Engineer: A lysine on one of the target's helices meets both the framework and CDR3 of our starting nanobody. The target is L-rhamnose mutarotase from Pseudomonadota.

Its sequence is: MKRFGFSIEVVNDAALEMYKEMHKQVPQEISGDKGALKKIGLQRMSIYLLPNNTLFMQIEANDDFDPLRDFTYALSLHPVVKEWDDKMHGKDNPLLRRSPNNNTELNWLRLEQVYDWSITEIANVS

The starting binder is: QVQLVESGGGLVQAGGSLRLSCAASGSNLGFAIYGWYRQAPGKQRELVAAIFGFGRTAYADSVKGRFTLSRDNAKNTVYLQMNSLKPEDTAVYYCNVFRVRDYWGQGTQVTVSS

Computed backbone of the complex, before any changes:
Amino acid sequence: MKRFGFSIEVVNDAALEMYKEMHKQVPQEISGDKGALKKIGLQRMSIYLLPNNTLFMQIEANDDFDPLRDFTYALSLHPVVKEWDDKMHGKDNPLLRRSPNNNTELNWLRLEQVYDWSITEIANVS
Amino acid sequence: QVQLVESGGGLVQAGGSLRLSCAASGSNLGFAIYGWYRQAPGKQRELVAAIFGFGRTAYADSVKGRFTLSRDNAKNTVYLQMNSLKPEDTAVYYCNVFRVRDYWGQGTQVTVSS
């Protein structure tokens, strides 16, 4: 299992409230049992609000998961997934804004993991 | 298919008021999120106000206390009451409806003179 951390900025307070509201009812084509998140090998996704309208996303995924490859592949799985992504990151009026430090093709800034502890992984020592 | 018709833009002196309207037509507009965006010359379009399915509203800091968004469910129409207008509020204002996908109006010009 792999773990990844990401950050991104929300463009303003109205966009933040829109973002929160949209996540009360995520479409089944994204988060459902046959949805894109499960199909690309995610096991868990948690999104937290930090100060200064910044979001932190932590994911847990299968060992062969690649964020750029697999989040890109997710956009092809259903039109609803692409439309959701366009609302978040599209050219005209996205809710989210790329970090100026982000030099990659991912919209979210990939963060350095500085510590990882798990009761399950410690139980496998020896 | 959703269609949006905006109205109420125009020229107003600083300190004045305008009321924008957006009439929506189409099916499945229940729990739709209505928003007003604006785009000033040379700037990106920004969300300034939103109203959610149960009537809760949210505003950008730049318009809080001056702009009020309300909804008439019987007419599928939202209103943006803009008070204490400033020259920096000058922009094309766009109505937006989000229900699975975005739908946009054609835009209405608001010009605030000194």

Analyst: That lysine is K87, with numbering running sequentially along each chain rather than by an antibody scheme. Every structure and outcome here is a computer prediction, with no binding measured. Each mutant is compared with its parent, the best design up to that point.

Engineer: What does F98→L, in the binder's CDR3, do?

Analyst: The mutant scores far below the parent. F98 rests against the target's M22 and K87, and with leucine there is no reliable pose to inspect. Leucine is still hydrophobic, so the loss may reflect its shorter reach or its lack of a flat ring. F98 stays.

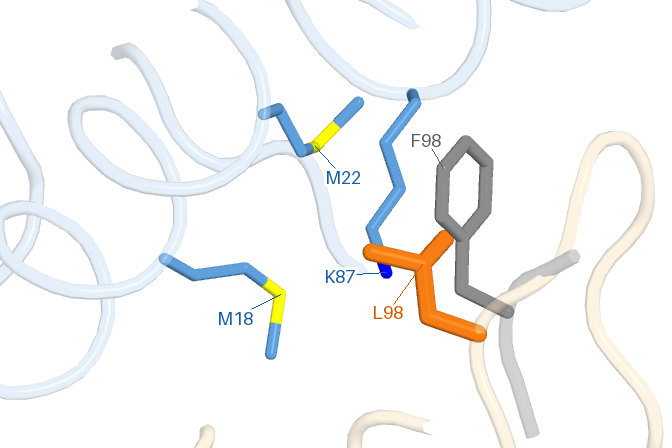
F98→L beside target M18, M22 and K87, with the old side chain gray, the new one orange and target residues blue. The close-ups each come from a single predicted structure, whose polar contacts are dashed; only those that persist from model to model count as bonds in the text.

Engineer: How about A58→Y in CDR2 together with D102→G in CDR3?

Analyst: The pair scores far below the parent and is dropped. In the parent, A58 lies against the target's E17, while D102 packs against K87 and forms a salt bridge with it. The mutant's placement is uncertain. Tyrosine could crowd its neighbours and glycine cannot make the bridge, but their effects can't be separated.

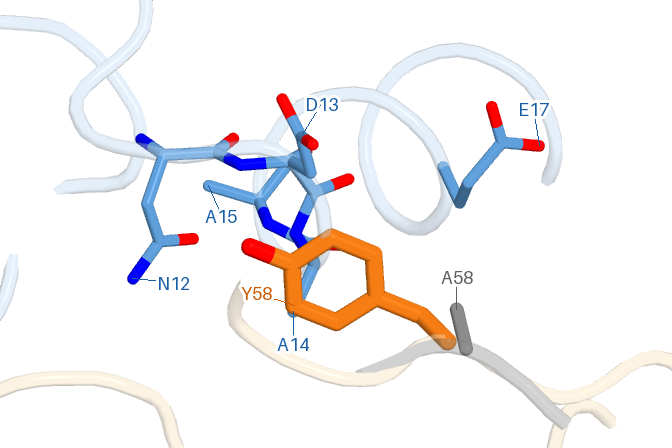
A58→Y laid onto the parent's pose, with target N12, D13, A14, A15 and E17.

Engineer: And A58→G alone?

Analyst: That scores below the parent, so alanine remains. Glycine removes the methyl group that touches the target's E17 and makes the backbone more flexible. Either could matter, though no dependable pose emerges to tell us which.

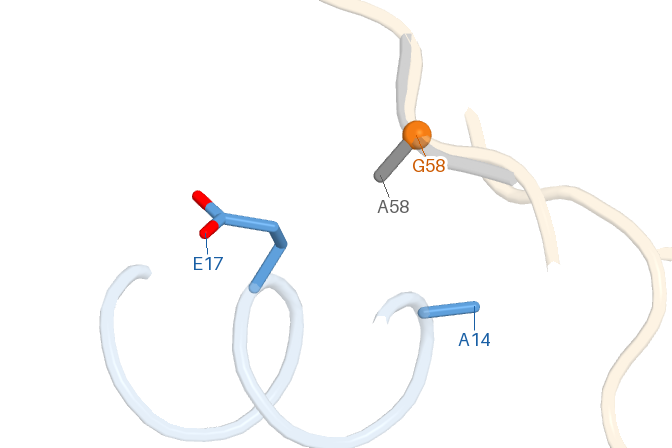
A58→G laid onto the parent's pose, near target A14 and E17.

Engineer: What happens with F31→S and A32→G, both in CDR1?

Analyst: This mutant scores above the parent, and both substitutions carry forward. Neither position holds a steady contact with the target before or after, so the contacts don't explain the gain. Smaller residues might let the loop settle differently next to the binder's I33, but that is conjecture, and neither substitution can take the credit alone.

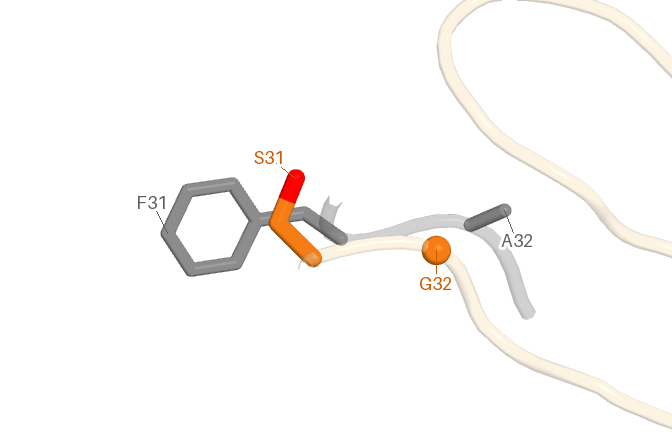
F31→S and A32→G, with no target residue near enough to draw.

Engineer: On that parent, what does D102→R give?

Analyst: It scores far below, and aspartate is kept. The substitution replaces the negative partner of the target's K87 with a longer, positive side chain. Repulsion is a reasonable inference, although the mutant can't be placed with confidence.

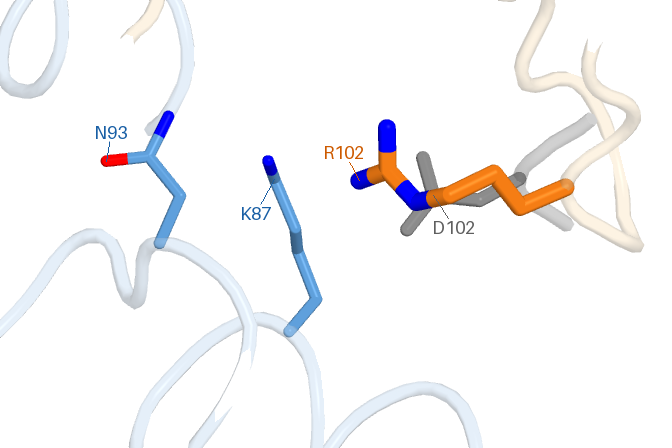
D102→R with target K87 and N93.

Engineer: What about I33→V in CDR1?

Analyst: Valine scores far below the parent and isn't adopted. I33 packs against the target's M18 and E21, whereas the mutant has no trustworthy pose. Valine is just one carbon smaller, which suggests that this packing depends on isoleucine's full length.

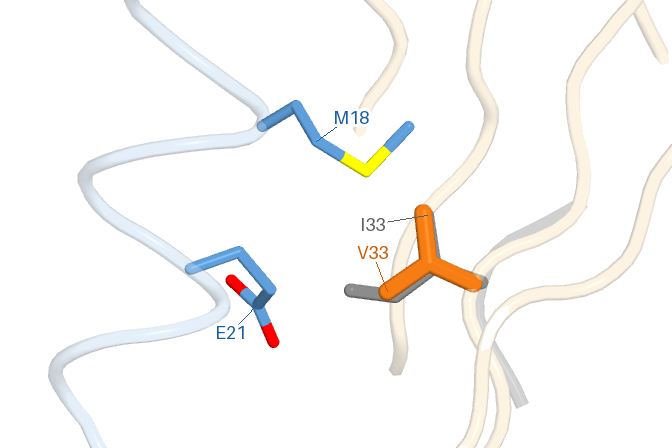
I33→V with target M18 and E21.

Engineer: And I33→K at the same position?

Analyst: It scores below the parent, though the drop is smaller than with valine. Its contacts are unresolved. Lysine's long chain might replace some packing, or its charge might suit the target's E21, while fitting M18 less well than a branched hydrocarbon does. Isoleucine stays.

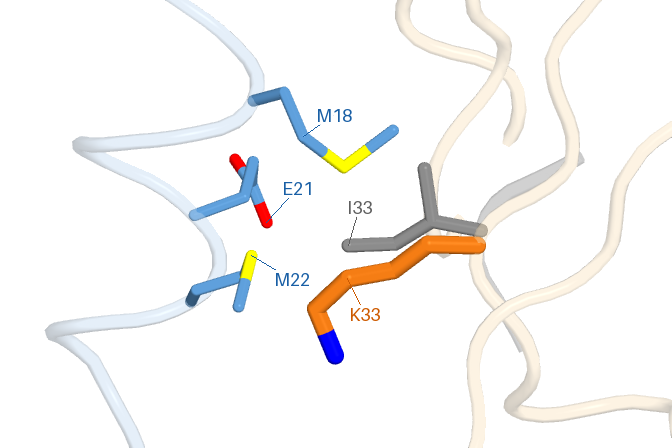
I33→K with target M18, E21 and M22.

Engineer: How does D102→Q fare?

Analyst: It scores about level with the parent, which keeps D102. Glutamine gives up the salt bridge but still packs against the target's K87, and it hydrogen-bonds to both K87 and N93. Elsewhere, binder N96 gains a hydrogen bond to K87, and binder L47 picks up target A15. A negative charge therefore seems dispensable here if neutral polar contacts take its place.

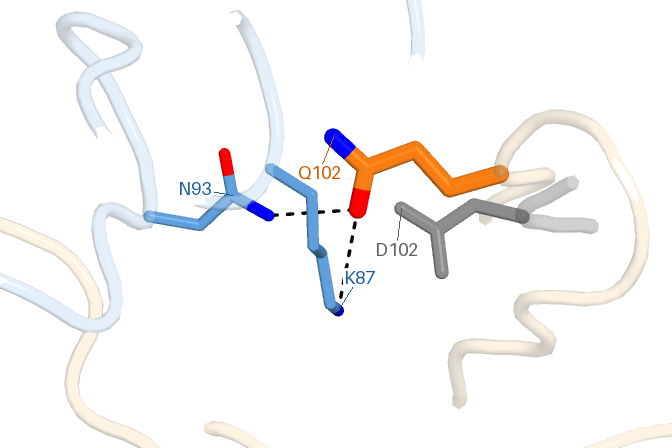
D102→Q with target K87 and N93.

Engineer: Suppose F52→W in CDR2 comes with D102→G?

Analyst: Together they score far below the parent, and neither is retained. F52 lies across the target's E17, M18 and E21, and the mutant yields no convincing arrangement. Tryptophan may be too bulky there, or losing the side chain that meets K87 may be enough. D102→G appears in the earlier pair too, but neither pair isolates it.

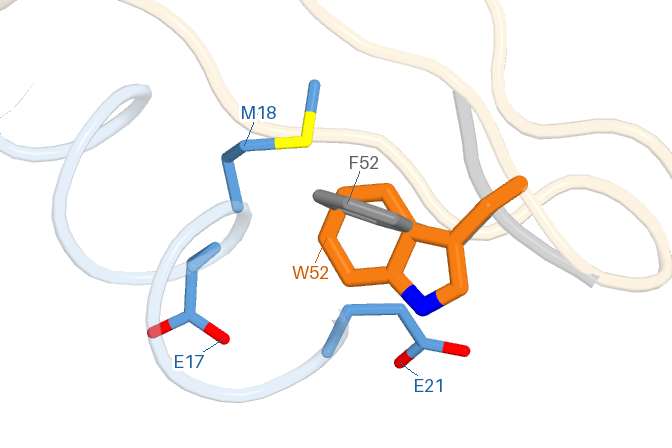
F52→W laid onto the parent's pose, with target E17, M18 and E21.

Engineer: What about A50→F in CDR2 with F98→S?

Analyst: This pair also scores far below the parent and is set aside. A50 only grazes the target's M18, and F98 in this parent rests on M22. With no clear pose for the mutant, I can only infer that a ring may not fit at 50, that serine may leave a gap at 98, or both.

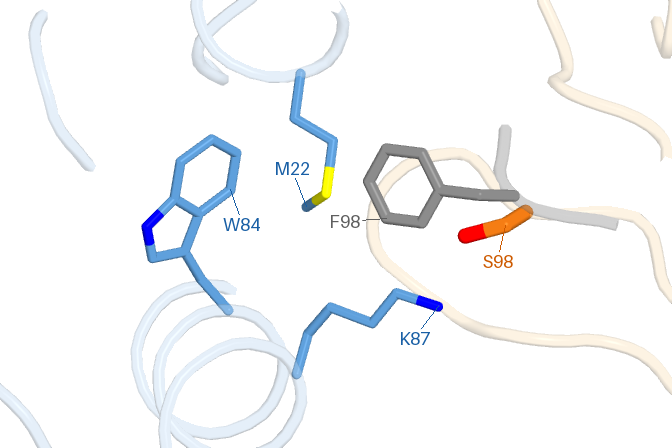
F98→S with target M22, W84 and K87.

Engineer: What does R56→Q do in CDR2?

Analyst: It scores far below the parent, so arginine stays. R56 forms salt bridges with the target's E17 and E21, despite sitting near the positive K24. The mutant's geometry is uncertain, but neutral glutamine cannot make those bridges. They apparently outweigh any repulsion from K24.

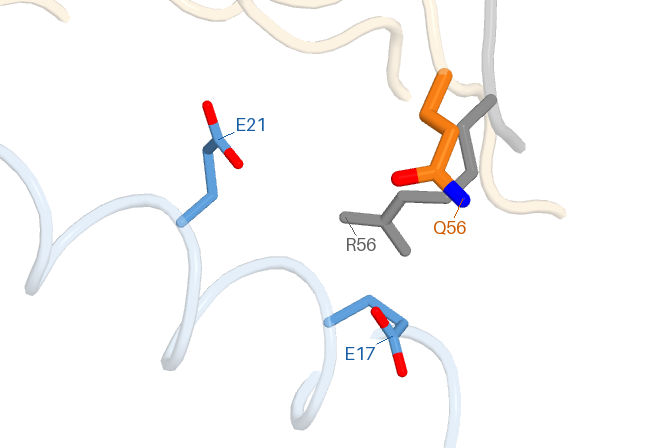
R56→Q with target E17 and E21.

Engineer: And F98→L, now on the parent carrying S31 and G32?

Analyst: Again leucine scores far below the parent and is discarded. Here F98's steady contact is with the target's M22 alone, and replacing it still leaves no reliable pose. The CDR1 changes don't seem to make a smaller side chain acceptable at 98.

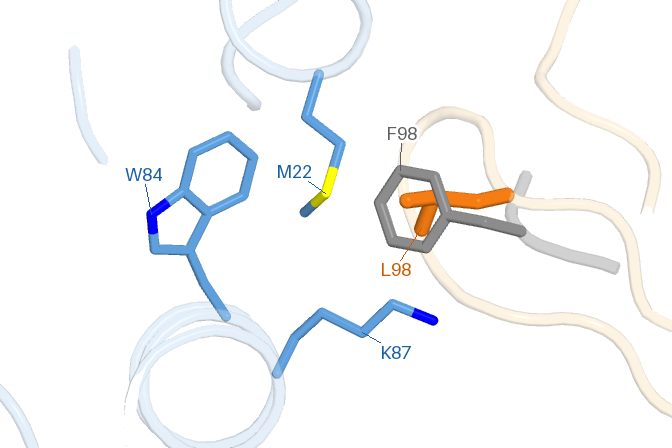
F98→L with target M22, W84 and K87.

Engineer: What about F98→W?

Analyst: Tryptophan scores far above the parent, and this mutant becomes the new parent. It keeps phenylalanine's contact with the target's M22 and also packs against E83, W84 and K87. The larger ring system appears to span the space between two helical stretches, meeting methionine, another aromatic ring and the carbon portions of charged side chains. That reading also fits leucine being too small.

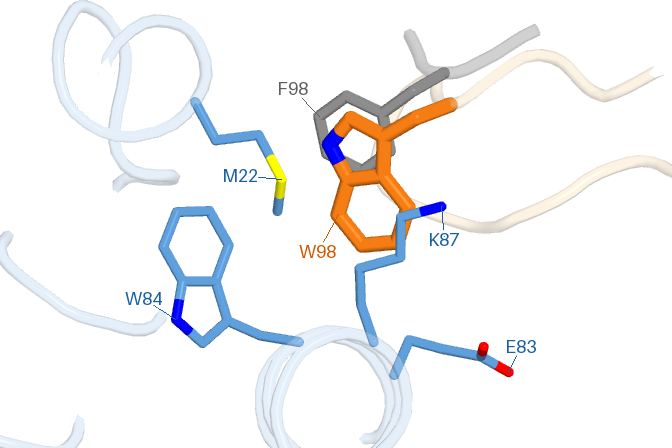
F98→W with target M22, E83, W84 and K87.

Engineer: Back in CDR1, how does S31→I compare?

Analyst: The two score about the same, and S31 is kept. Neither serine nor isoleucine makes a lasting contact with the target. The binder's W98 gains packing against target M18, but that brings no evident benefit.

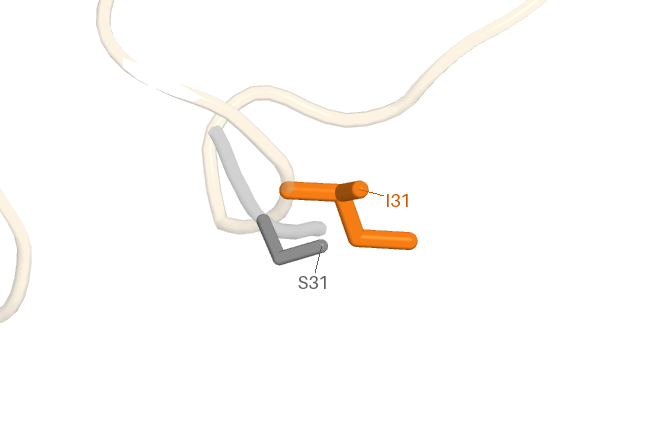
S31→I, with no target residue near enough to draw.

Engineer: What happens with F52→K?

Analyst: The mutant scores far below the parent, so F52 remains. Lysine makes salt bridges with the target's E17 and E21 and still packs against E21, but the ring's packing on E17 and M18 is gone. Binder R56 loses its bridge to E21, along with its closeness to K24. New contacts from binder A50 to target A14 and from binder N96 to K87 don't make up the difference. Lysine may be competing for glutamates that R56 already serves while leaving M18 less covered.

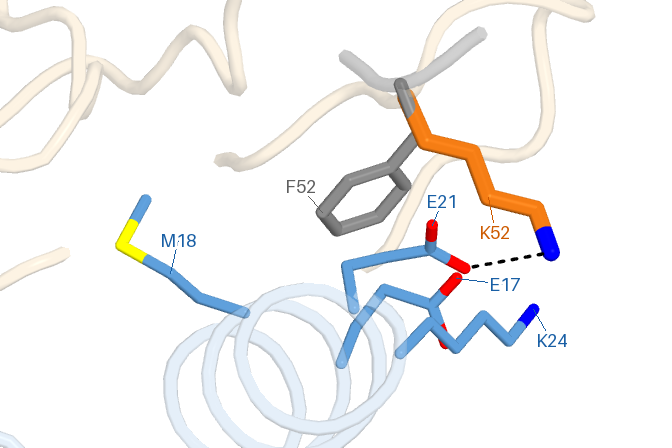
F52→K with target E17, M18, E21 and K24.

Engineer: And V100→R in CDR3?

Analyst: Arginine scores above the parent and is carried forward. Valine packs against the target's V80, whereas arginine forms a salt bridge with E29. The gain plausibly comes from reaching an acidic residue that the binder wasn't yet using.

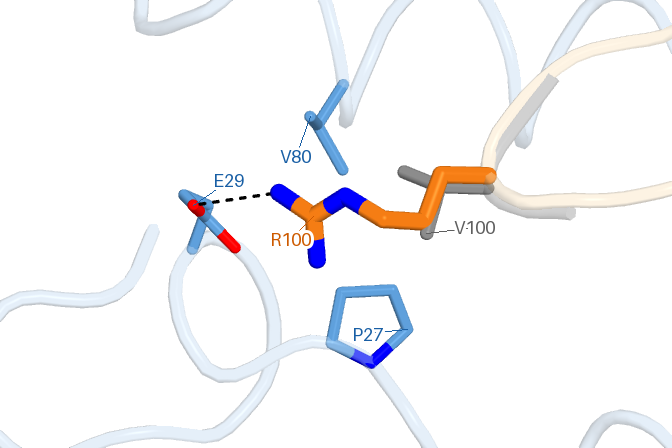
V100→R with target P27, E29 and V80.

Engineer: Which design comes out best overall?

Analyst: The one combining F31→S, A32→G, F98→W and V100→R. It scores far above the starting binder, and its interface is predicted with confidence.

Its sequence is: QVQLVESGGGLVQAGGSLRLSCAASGSNLGSGIYGWYRQAPGKQRELVAAIFGFGRTAYADSVKGRFTLSRDNAKNTVYLQMNSLKPEDTAVYYCNVWRRRDYWGQGTQVTVSS

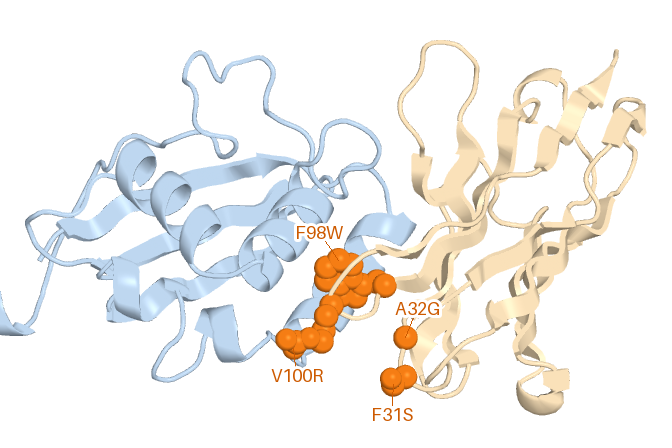
The whole final complex, with the target pale blue, the binder pale orange and the side chains that differ from the start as orange spheres.

Engineer: So what does this target want from a binder?

Analyst: The predictions favor well-fitted hydrophobic side chains over the target's M18 and M22, with polar partners for the charges around them. On the binder, that means tryptophan at 98, isoleucine at 33 and phenylalanine at 52, with alanine preferred to glycine at 58. Arginine at 56 pairs with target E17 and E21, and arginine at 100 reaches E29. Position 102 takes either aspartate or glutamine as a partner for K87. Serine and glycine at 31 and 32 are favored as a pair, though isoleucine does about as well at 31.

The modelled interface also uses the framework: binder Y37 hydrogen-bonds to target K87, binder Y37, R45 and W104 pack against N93, binder L47 covers A14, A15 and M18, and binder K64 pairs with D13. No mutant tests those positions.

For predicted binding, avoid shrinking the side chains at 33 or 98, neutralizing 56, or placing a positive charge at 102 beside the target's lysine. Avoid trading the hydrophobic residues at 33 and 52 for lysine as well, even though the target's glutamates lie within reach.